# Substitutions in a minibinder against a Paenibacillus metallophosphoesterase

The surface this binder covered, on what may be a single domain of a Paenibacillus metallophosphoesterase, was a group of strands with exposed methionine, valine and tyrosine side chains, edged by polar residues and flanked by helices. The binder was an 82-residue miniprotein. All structures and outcomes described here were computed, and none was measured.

Target sequence: MKLETILQDVHYIQQEGHVVSDMNGDKVMMSIQSGKYYNLGRTGGRIWELLADGNTISEIVNILSAEYSIDQSTCGQQVELFMNSLLKEGLIKQKED

Starting binder sequence: SNNKMRRFFKFLKRKYKEYRRQGLSEEEALVEVGELAIETAEEFFPEDEPDEFLKEDEDDDKDDPVLRRVALAATAAVAAAQ

Here is the predicted structure of the unmutated complex.
């Protein structure tokens, strides 16, 4: 059951423990602990980059909507779904204040 | 995740097994796979992606230890080449 929700005012940051490579624009990632591998793609890879030092979903949506020329409501829905998936897989966490 | 990554790693696994049949040790075969991954990644991940604003959920997690070892070697080799 997926009940986790990305909180608007929380900074999220990458978890450690993964090997990451750029395969011609796609971010391909492998969890050392679980052995799972993920293709984040180009857009998901960009979201991943924005989580390197910590960010809120609002900040990520602002950046991506400008970069892709997409309205913030549509962008926000897609970013939230993607970040929820990352959180469920244990690939990101809440950053401590 | 998507079909191109699965096709890539399965291609590399097939090559790994061919190297093993040729007499290479596991370690030697993984080195060759890593070099092959660097050389062929562009072919398996073409740059045409005009609308890549889709969630990348991969739920096709198969328990294949050889494939995982090959995938790790390939991912690490490509990362190191960058």

At the start, M5, F8 and F9 of the binder's first helix lay over a patch that included target M23, V28 and Y37, with binder F45 alongside. The third helix ran across target V19, S21 and M30, and binder F53 reached from a loop to the target's helices.

Every substitution was in the binder. Each mutant was made from, and compared with, the best design so far, called the incumbent.

## E56P+R68K

E56P+R68K was predicted to leave binding to the target as it was. Neither glutamate nor proline at loop position 56 made a lasting contact. In the third helix, lysine still rested against target G35 but lacked arginine's hydrogen bond to the backbone of target S34, which suggested that this bond was dispensable. The starting design remained the incumbent.

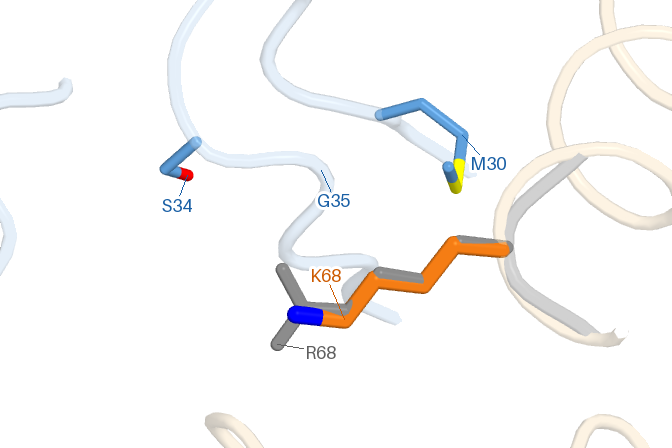
R68K near target M30, S34 and G35, with the old side chain in gray, the new one in orange and target residues in blue. In every panel, a dashed line is a polar contact in that particular model; the description keeps to bonds found in a majority of the models.

## E47L+D59Y

With E47L+D59Y, the target was expected to be held more tightly. Loop residue E47 had only grazed target N24, whereas leucine settled against it. In the binder's strand, D59 had made no stable contact, but tyrosine packed against target Y37 and formed a backbone hydrogen bond with it.

Nearby, binder D57 paired its backbone with target N39, and binder E56 reached target F82 and S85. The binder's strand seemed to have docked along the target's, plausibly helped by contact between the aromatic side chains. Both substitutions were carried forward, though this mutant alone could not divide the credit.

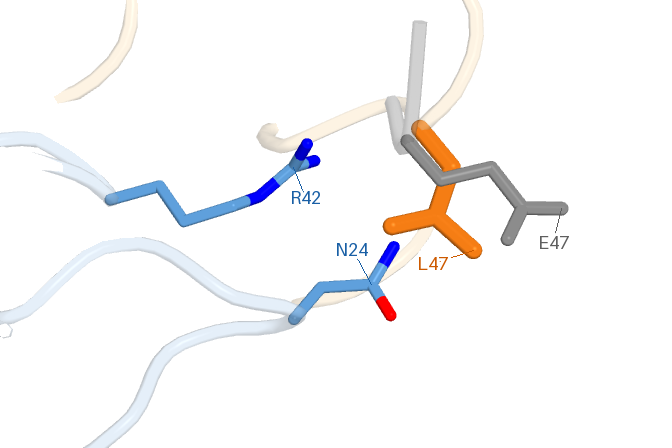
E47L beside target N24 and R42.

## F45M+Y59V

Where F45M+Y59V was made, predicted affinity fell sharply. Methionine at loop position 45 kept the contact with target M23 and the backbone bond to N24, but lost phenylalanine's reach to D26 and V28. Valine at 59 still touched target Y37 without the backbone pairing, and binder E56 left target F82. Either lost ring could have been responsible, and the pair was discarded.

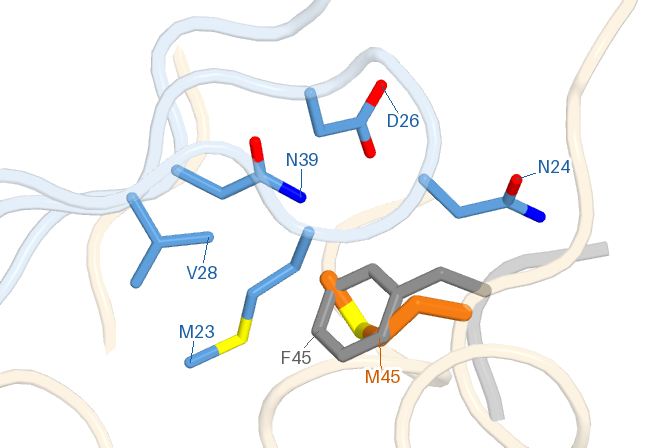
F45M among target M23, N24, D26, V28 and N39.

## L47E

When it came to L47E, modelled binding stayed about where it was. The restored glutamate only brushed target N24 and R42, and binder D51 gained a hydrogen bond to the backbone of R42. Since this undid one half of E47L+D59Y at no evident cost, it pointed to D59Y as the source of that gain. The incumbent kept L47.

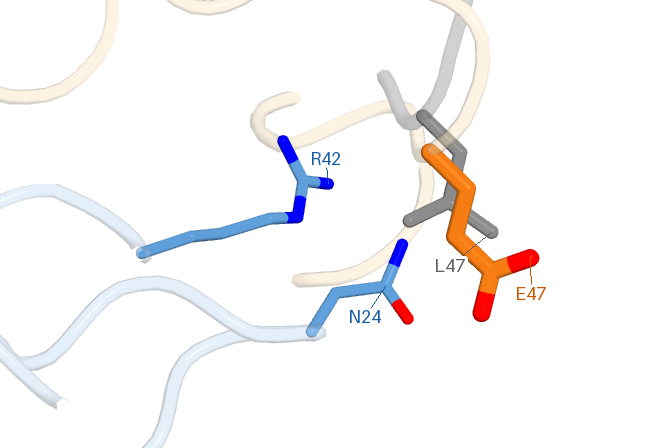
L47E next to target N24 and R42.

## A71F

The model estimated that A71F diminished binding. Alanine in the third helix had fitted against target M30 and Y37, and phenylalanine extended to V19, V28 and M29 as well. Binder D51 also gained hydrogen bonds to target R42 and T43. However, binder F9 lost target M23 and Y37, and binder F53 lost target Y68. The ring probably claimed space that other parts of the interface needed, a reminder that added contacts can displace existing ones. A71 was retained.

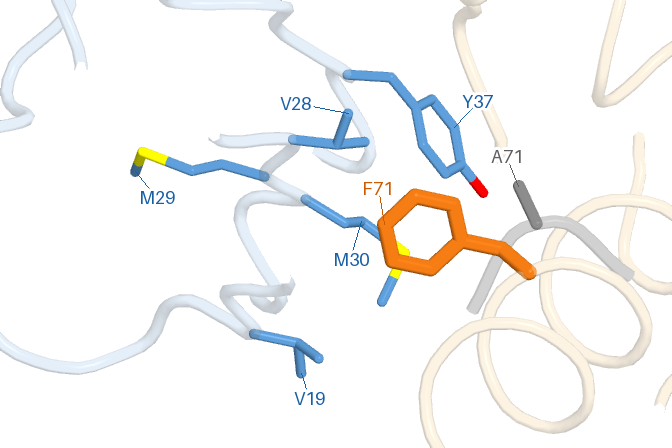
A71F amid target V19, V28, M29, M30 and Y37.

## F45Y

F45Y weakened predicted binding. Tyrosine preserved the loop's packing against target M23, D26 and V28 and its backbone bond to N24. Elsewhere, binder E42 lost target N24 and binder F53 gained target C75. These small shifts did not explain the result, although shielding a hydroxyl from water without a good partner can be costly. Phenylalanine stayed.

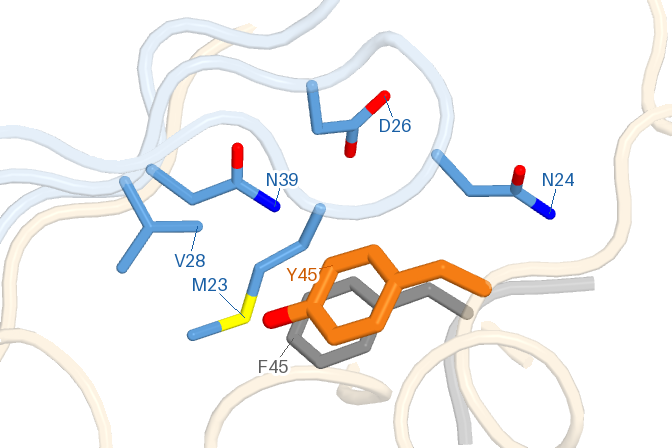
F45Y with target M23, N24, D26, V28 and N39.

## T75I

Adopting T75I was expected to tighten the hold on the target. Threonine in the third helix had touched only target V19, while isoleucine also reached V28 and M29. Both side chains are beta-branched, but isoleucine is longer and has no hydroxyl, so it likely filled this nonpolar patch better. The mutant became the incumbent.

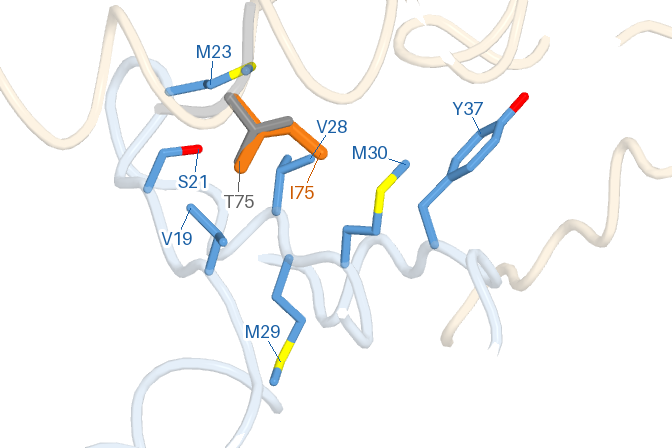
T75I facing target V19, V28, M29 and their neighbours.

## E42A

Where E42A was made, predicted affinity was preserved. Glutamate in the second helix had leaned on target N24, and alanine hardly reached it. Trimming a side chain to alanine tests what it contributes, and this contact with a polar rim residue apparently contributed little. The incumbent was unchanged.

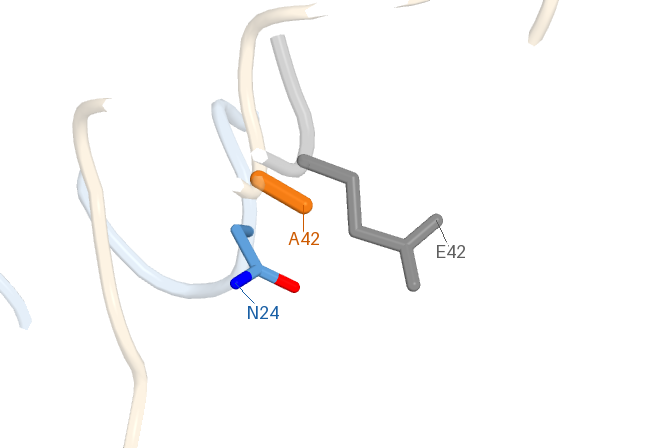
E42A near target N24.

## P46E

As for P46E, modelled binding got worse. The loop proline had only skimmed target N24 and R42, and glutamate only skimmed N24. The larger changes lay elsewhere: binder A41 replaced F9 against target M23, and the backbone bond to target T43 passed from binder L54 to F53. Proline restricts the backbone, so it may have been holding this loop in a useful shape. It was kept.

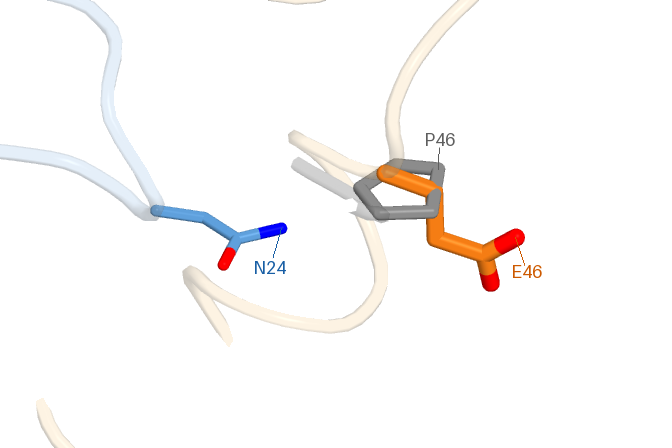
P46E beside target N24.

## E42D+D51P

The model estimated that E42D+D51P reduced binding. The shorter aspartate at 42 scarcely met target N24, and proline at loop position 51 gave up the contact that D51 had made with target R42. The backbone bond to target T43 again moved from binder L54 to F53. Because E42A had been tolerated, suspicion fell on D51P, but neither substitution was tested alone. Neither was adopted.

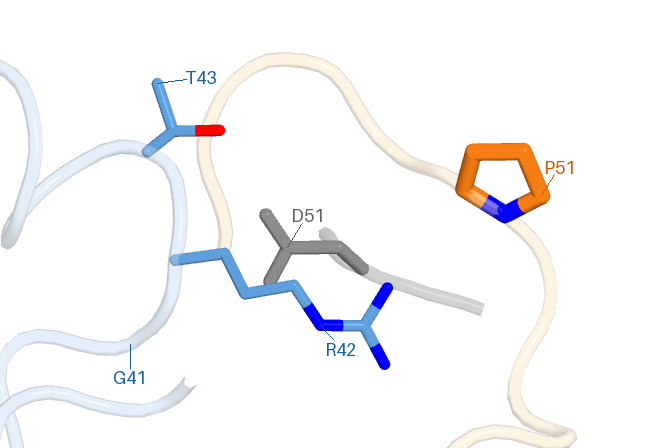
D51P near target G41, R42 and T43.

## L54A

L54A left predicted binding essentially as it was. The loop leucine had nestled among target T43, I47, Q78, V79 and F82. Alanine kept only the packing with Q78 and F82, along with the backbone bond to T43, and binder A71 lost target Y37. Meanwhile binder D51 gained hydrogen bonds to target R42 and T43, though it also approached the like-charged target D26.

Those new bonds may have offset the lost packing, or the backbone may have mattered more than the side chain here. The incumbent kept L54.

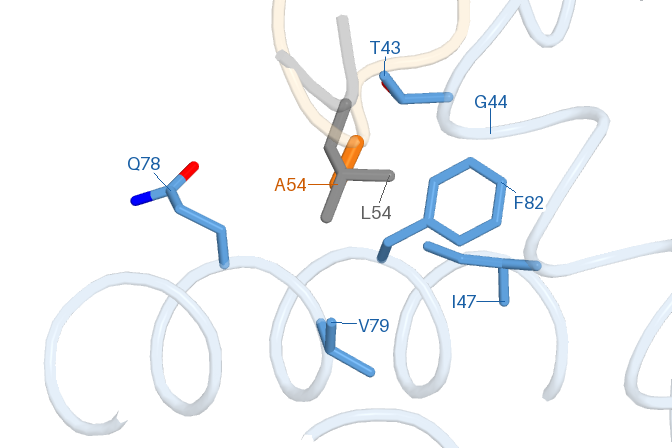
L54A among target T43, I47, Q78, V79 and F82.

## P50E+I75T

With P50E+I75T, the target was expected to be held more weakly. Loop residue P50 had lightly touched target R42, and glutamate found no regular partner. Threonine at 75 withdrew from target V28 and M29, leaving only V19, and binder D61 lost its hydrogen bond to target Y37. Reversing the favorable T75I could account for the decline, so the effect of P50E remained unknown. The pair was dropped.

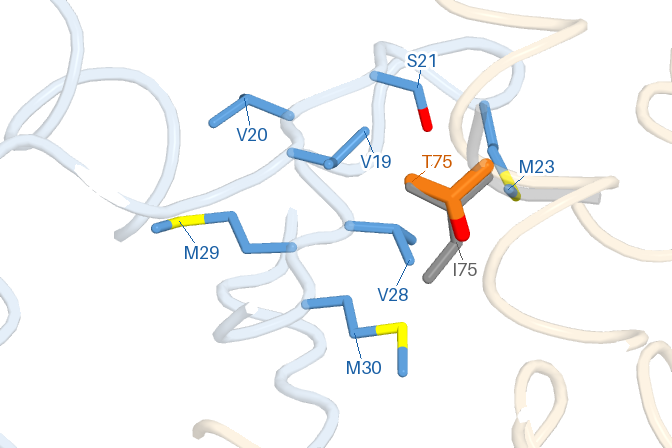
I75T opposite target V19, V28, M29 and surrounding residues.

## A71R

Where A71R was made, predicted affinity plunged. Alanine had sat against target Y37, but the mutant could not be placed on the target with confidence, so its contacts could not be read. Taken with A71F, this suggested that the third helix had little room here, and that burying a charge made matters worse. Alanine remained.

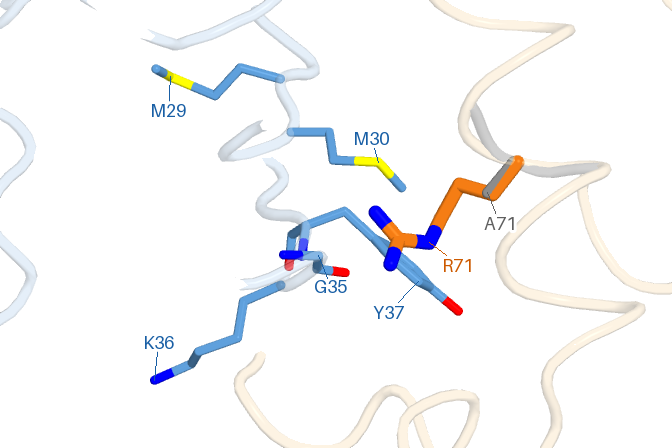
A71R, with the mutant laid onto the incumbent's pose, near target M29, M30, G35, K36 and Y37.

## D61I

When it came to D61I, modelled binding got much worse. This aspartate, in the loop after the binder's strand, had packed against target Y37 and hydrogen-bonded to it. Isoleucine, whose side chain cannot hydrogen-bond, touched target K36 instead. Binder Y59 gained target Y38, but binder D57 lost its backbone pairing with target N39, and binder E56 lost target F82 and S85. The aspartate had probably helped keep the whole segment aligned, and it was retained.

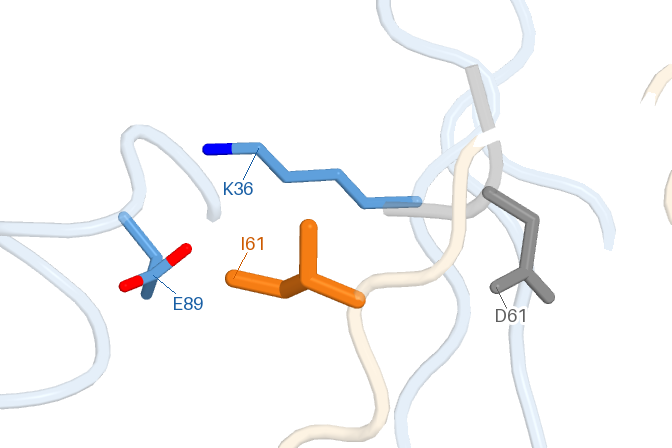
D61I, with the old binder laid onto the new pose, near target K36 and E89.

## D57T+A74W

The model estimated that D57T+A74W greatly diminished binding. D57 in the binder's strand had paired with the backbone of target N39, while A74 in the third helix had lain just within reach of target M23. No reliable arrangement of the complex emerged for the mutant. Tryptophan may have been too bulky, or threonine may have disturbed the strand, but the effects could not be separated. Both were rejected.

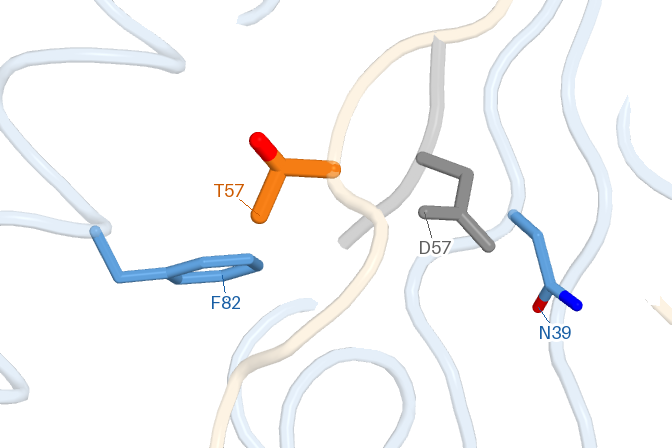
D57T with target N39 and F82.

## E56M

E56M strengthened predicted binding. Glutamate, just before the binder's strand, had rested on target F82 and hydrogen-bonded to S85. Methionine traded that bond for packing against target Y38, L40, F82 and S85. Its flexible, uncharged side chain likely suited this largely hydrophobic site better than a carboxylate, even though binder D51 moved close to the like charge of target D26.

Proline at 56 had been tolerated alongside R68K, but the position had not then been touching the target. A site's preferences can thus depend on earlier substitutions. E56M joined the incumbent.

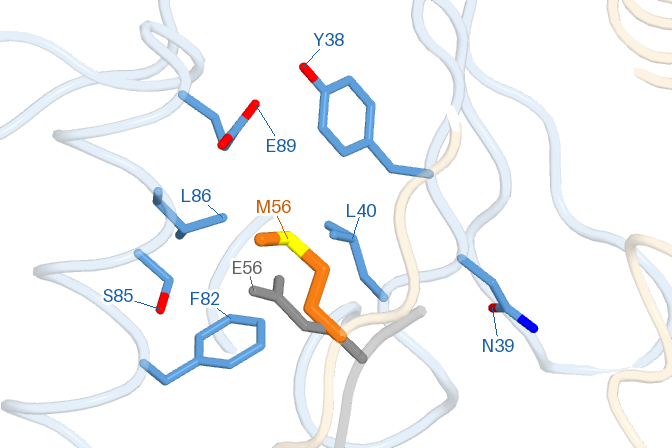
E56M among target Y38, L40, F82, S85 and their neighbours.

## A76P

Adopting A76P was expected to loosen the hold on the target. Proline pressed on target V19, which alanine had only grazed, and binder F9 gained target V28, but the third helix's other contacts shifted. Binder R68 left target S34 and G35 for M30, and binder I75 exchanged target V28 for V20. Proline cannot donate the backbone hydrogen bond that a helix needs, so a local distortion was a likely cause. A76 stayed.

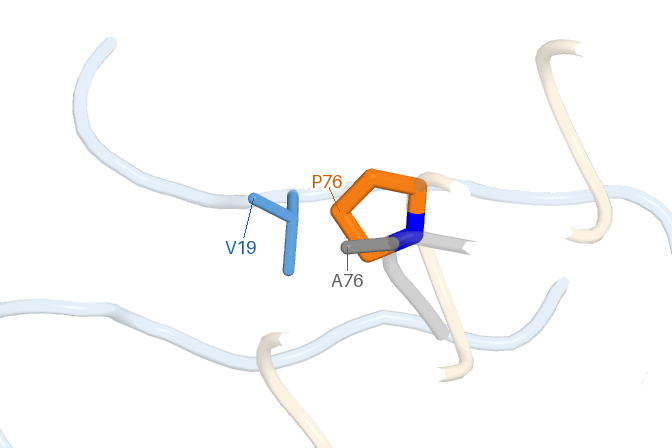
A76P beside target V19.

## D60N

Where D60N was made, predicted affinity held steady. Aspartate and asparagine at this loop position both lay against target K36. They have nearly the same shape, so the result suggested that the negative charge added little despite the neighbouring lysine. The incumbent kept D60.

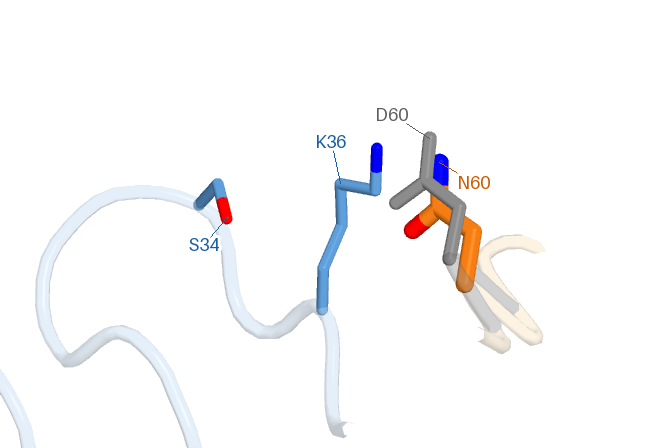
D60N near target S34 and K36.

## L47Y

As for L47Y, modelled binding stayed about the same. Leucine had packed against target N24, whereas tyrosine lay against target R42 and bonded to it through its backbone. With glutamate, leucine and tyrosine all performing similarly, this loop position appeared permissive. The incumbent stood.

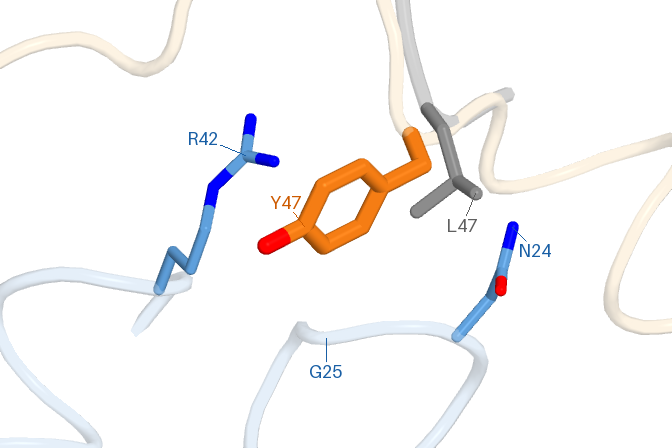
L47Y with target N24, G25 and R42.

## The resulting design

The best design overall carried E47L+E56M+D59Y+T75I. It was predicted to bind far better than the starting design, and its interface was modelled with confidence.

Final binder sequence: SNNKMRRFFKFLKRKYKEYRRQGLSEEEALVEVGELAIETAEEFFPLDEPDEFLKMDEYDDKDDPVLRRVALAAIAAVAAAQ

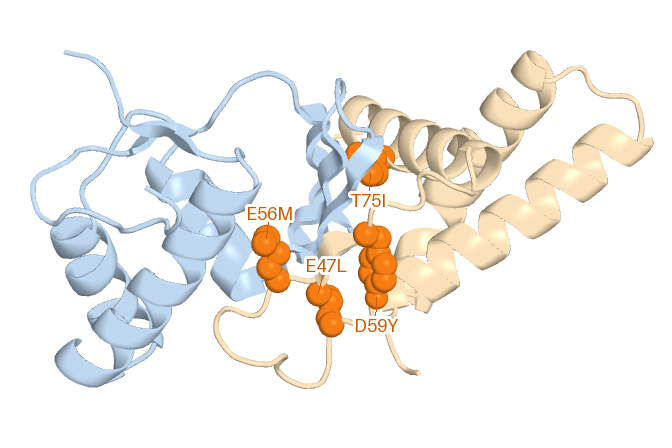
The final complex, with the target in pale blue, the binder in pale orange and the side chains that differ from the start as orange spheres.

## What this target wants from a binder

The predictions favored hydrophobic coverage of the target's strands, with side chains sized to the space available. Isoleucine at binder position 75 suited target V19, V28 and M29. Phenylalanine at 45 fared better than tyrosine over target M23 and V28, and position 71 needed to stay small beside target Y37. Binder M5, F8 and F9 also covered this face, but were never varied.

They also favored a binder strand paired with target Y37 and N39. Tyrosine at 59 and the hydrogen-bonding aspartate at 61 engaged target Y37, while methionine at 56 filled the site lined by target Y38, L40 and F82. By contrast, binder positions 42, 47, 54, 60 and 68 each tolerated at least one alternative.

The changes to avoid, on these predictions, were bulk or charge at binder position 71, a hydrophobic replacement for D61, proline at helical position 76, and exchanging the loop proline at 46 for glutamate. A new contact was most promising when it left the surrounding packing and backbone pairing in place.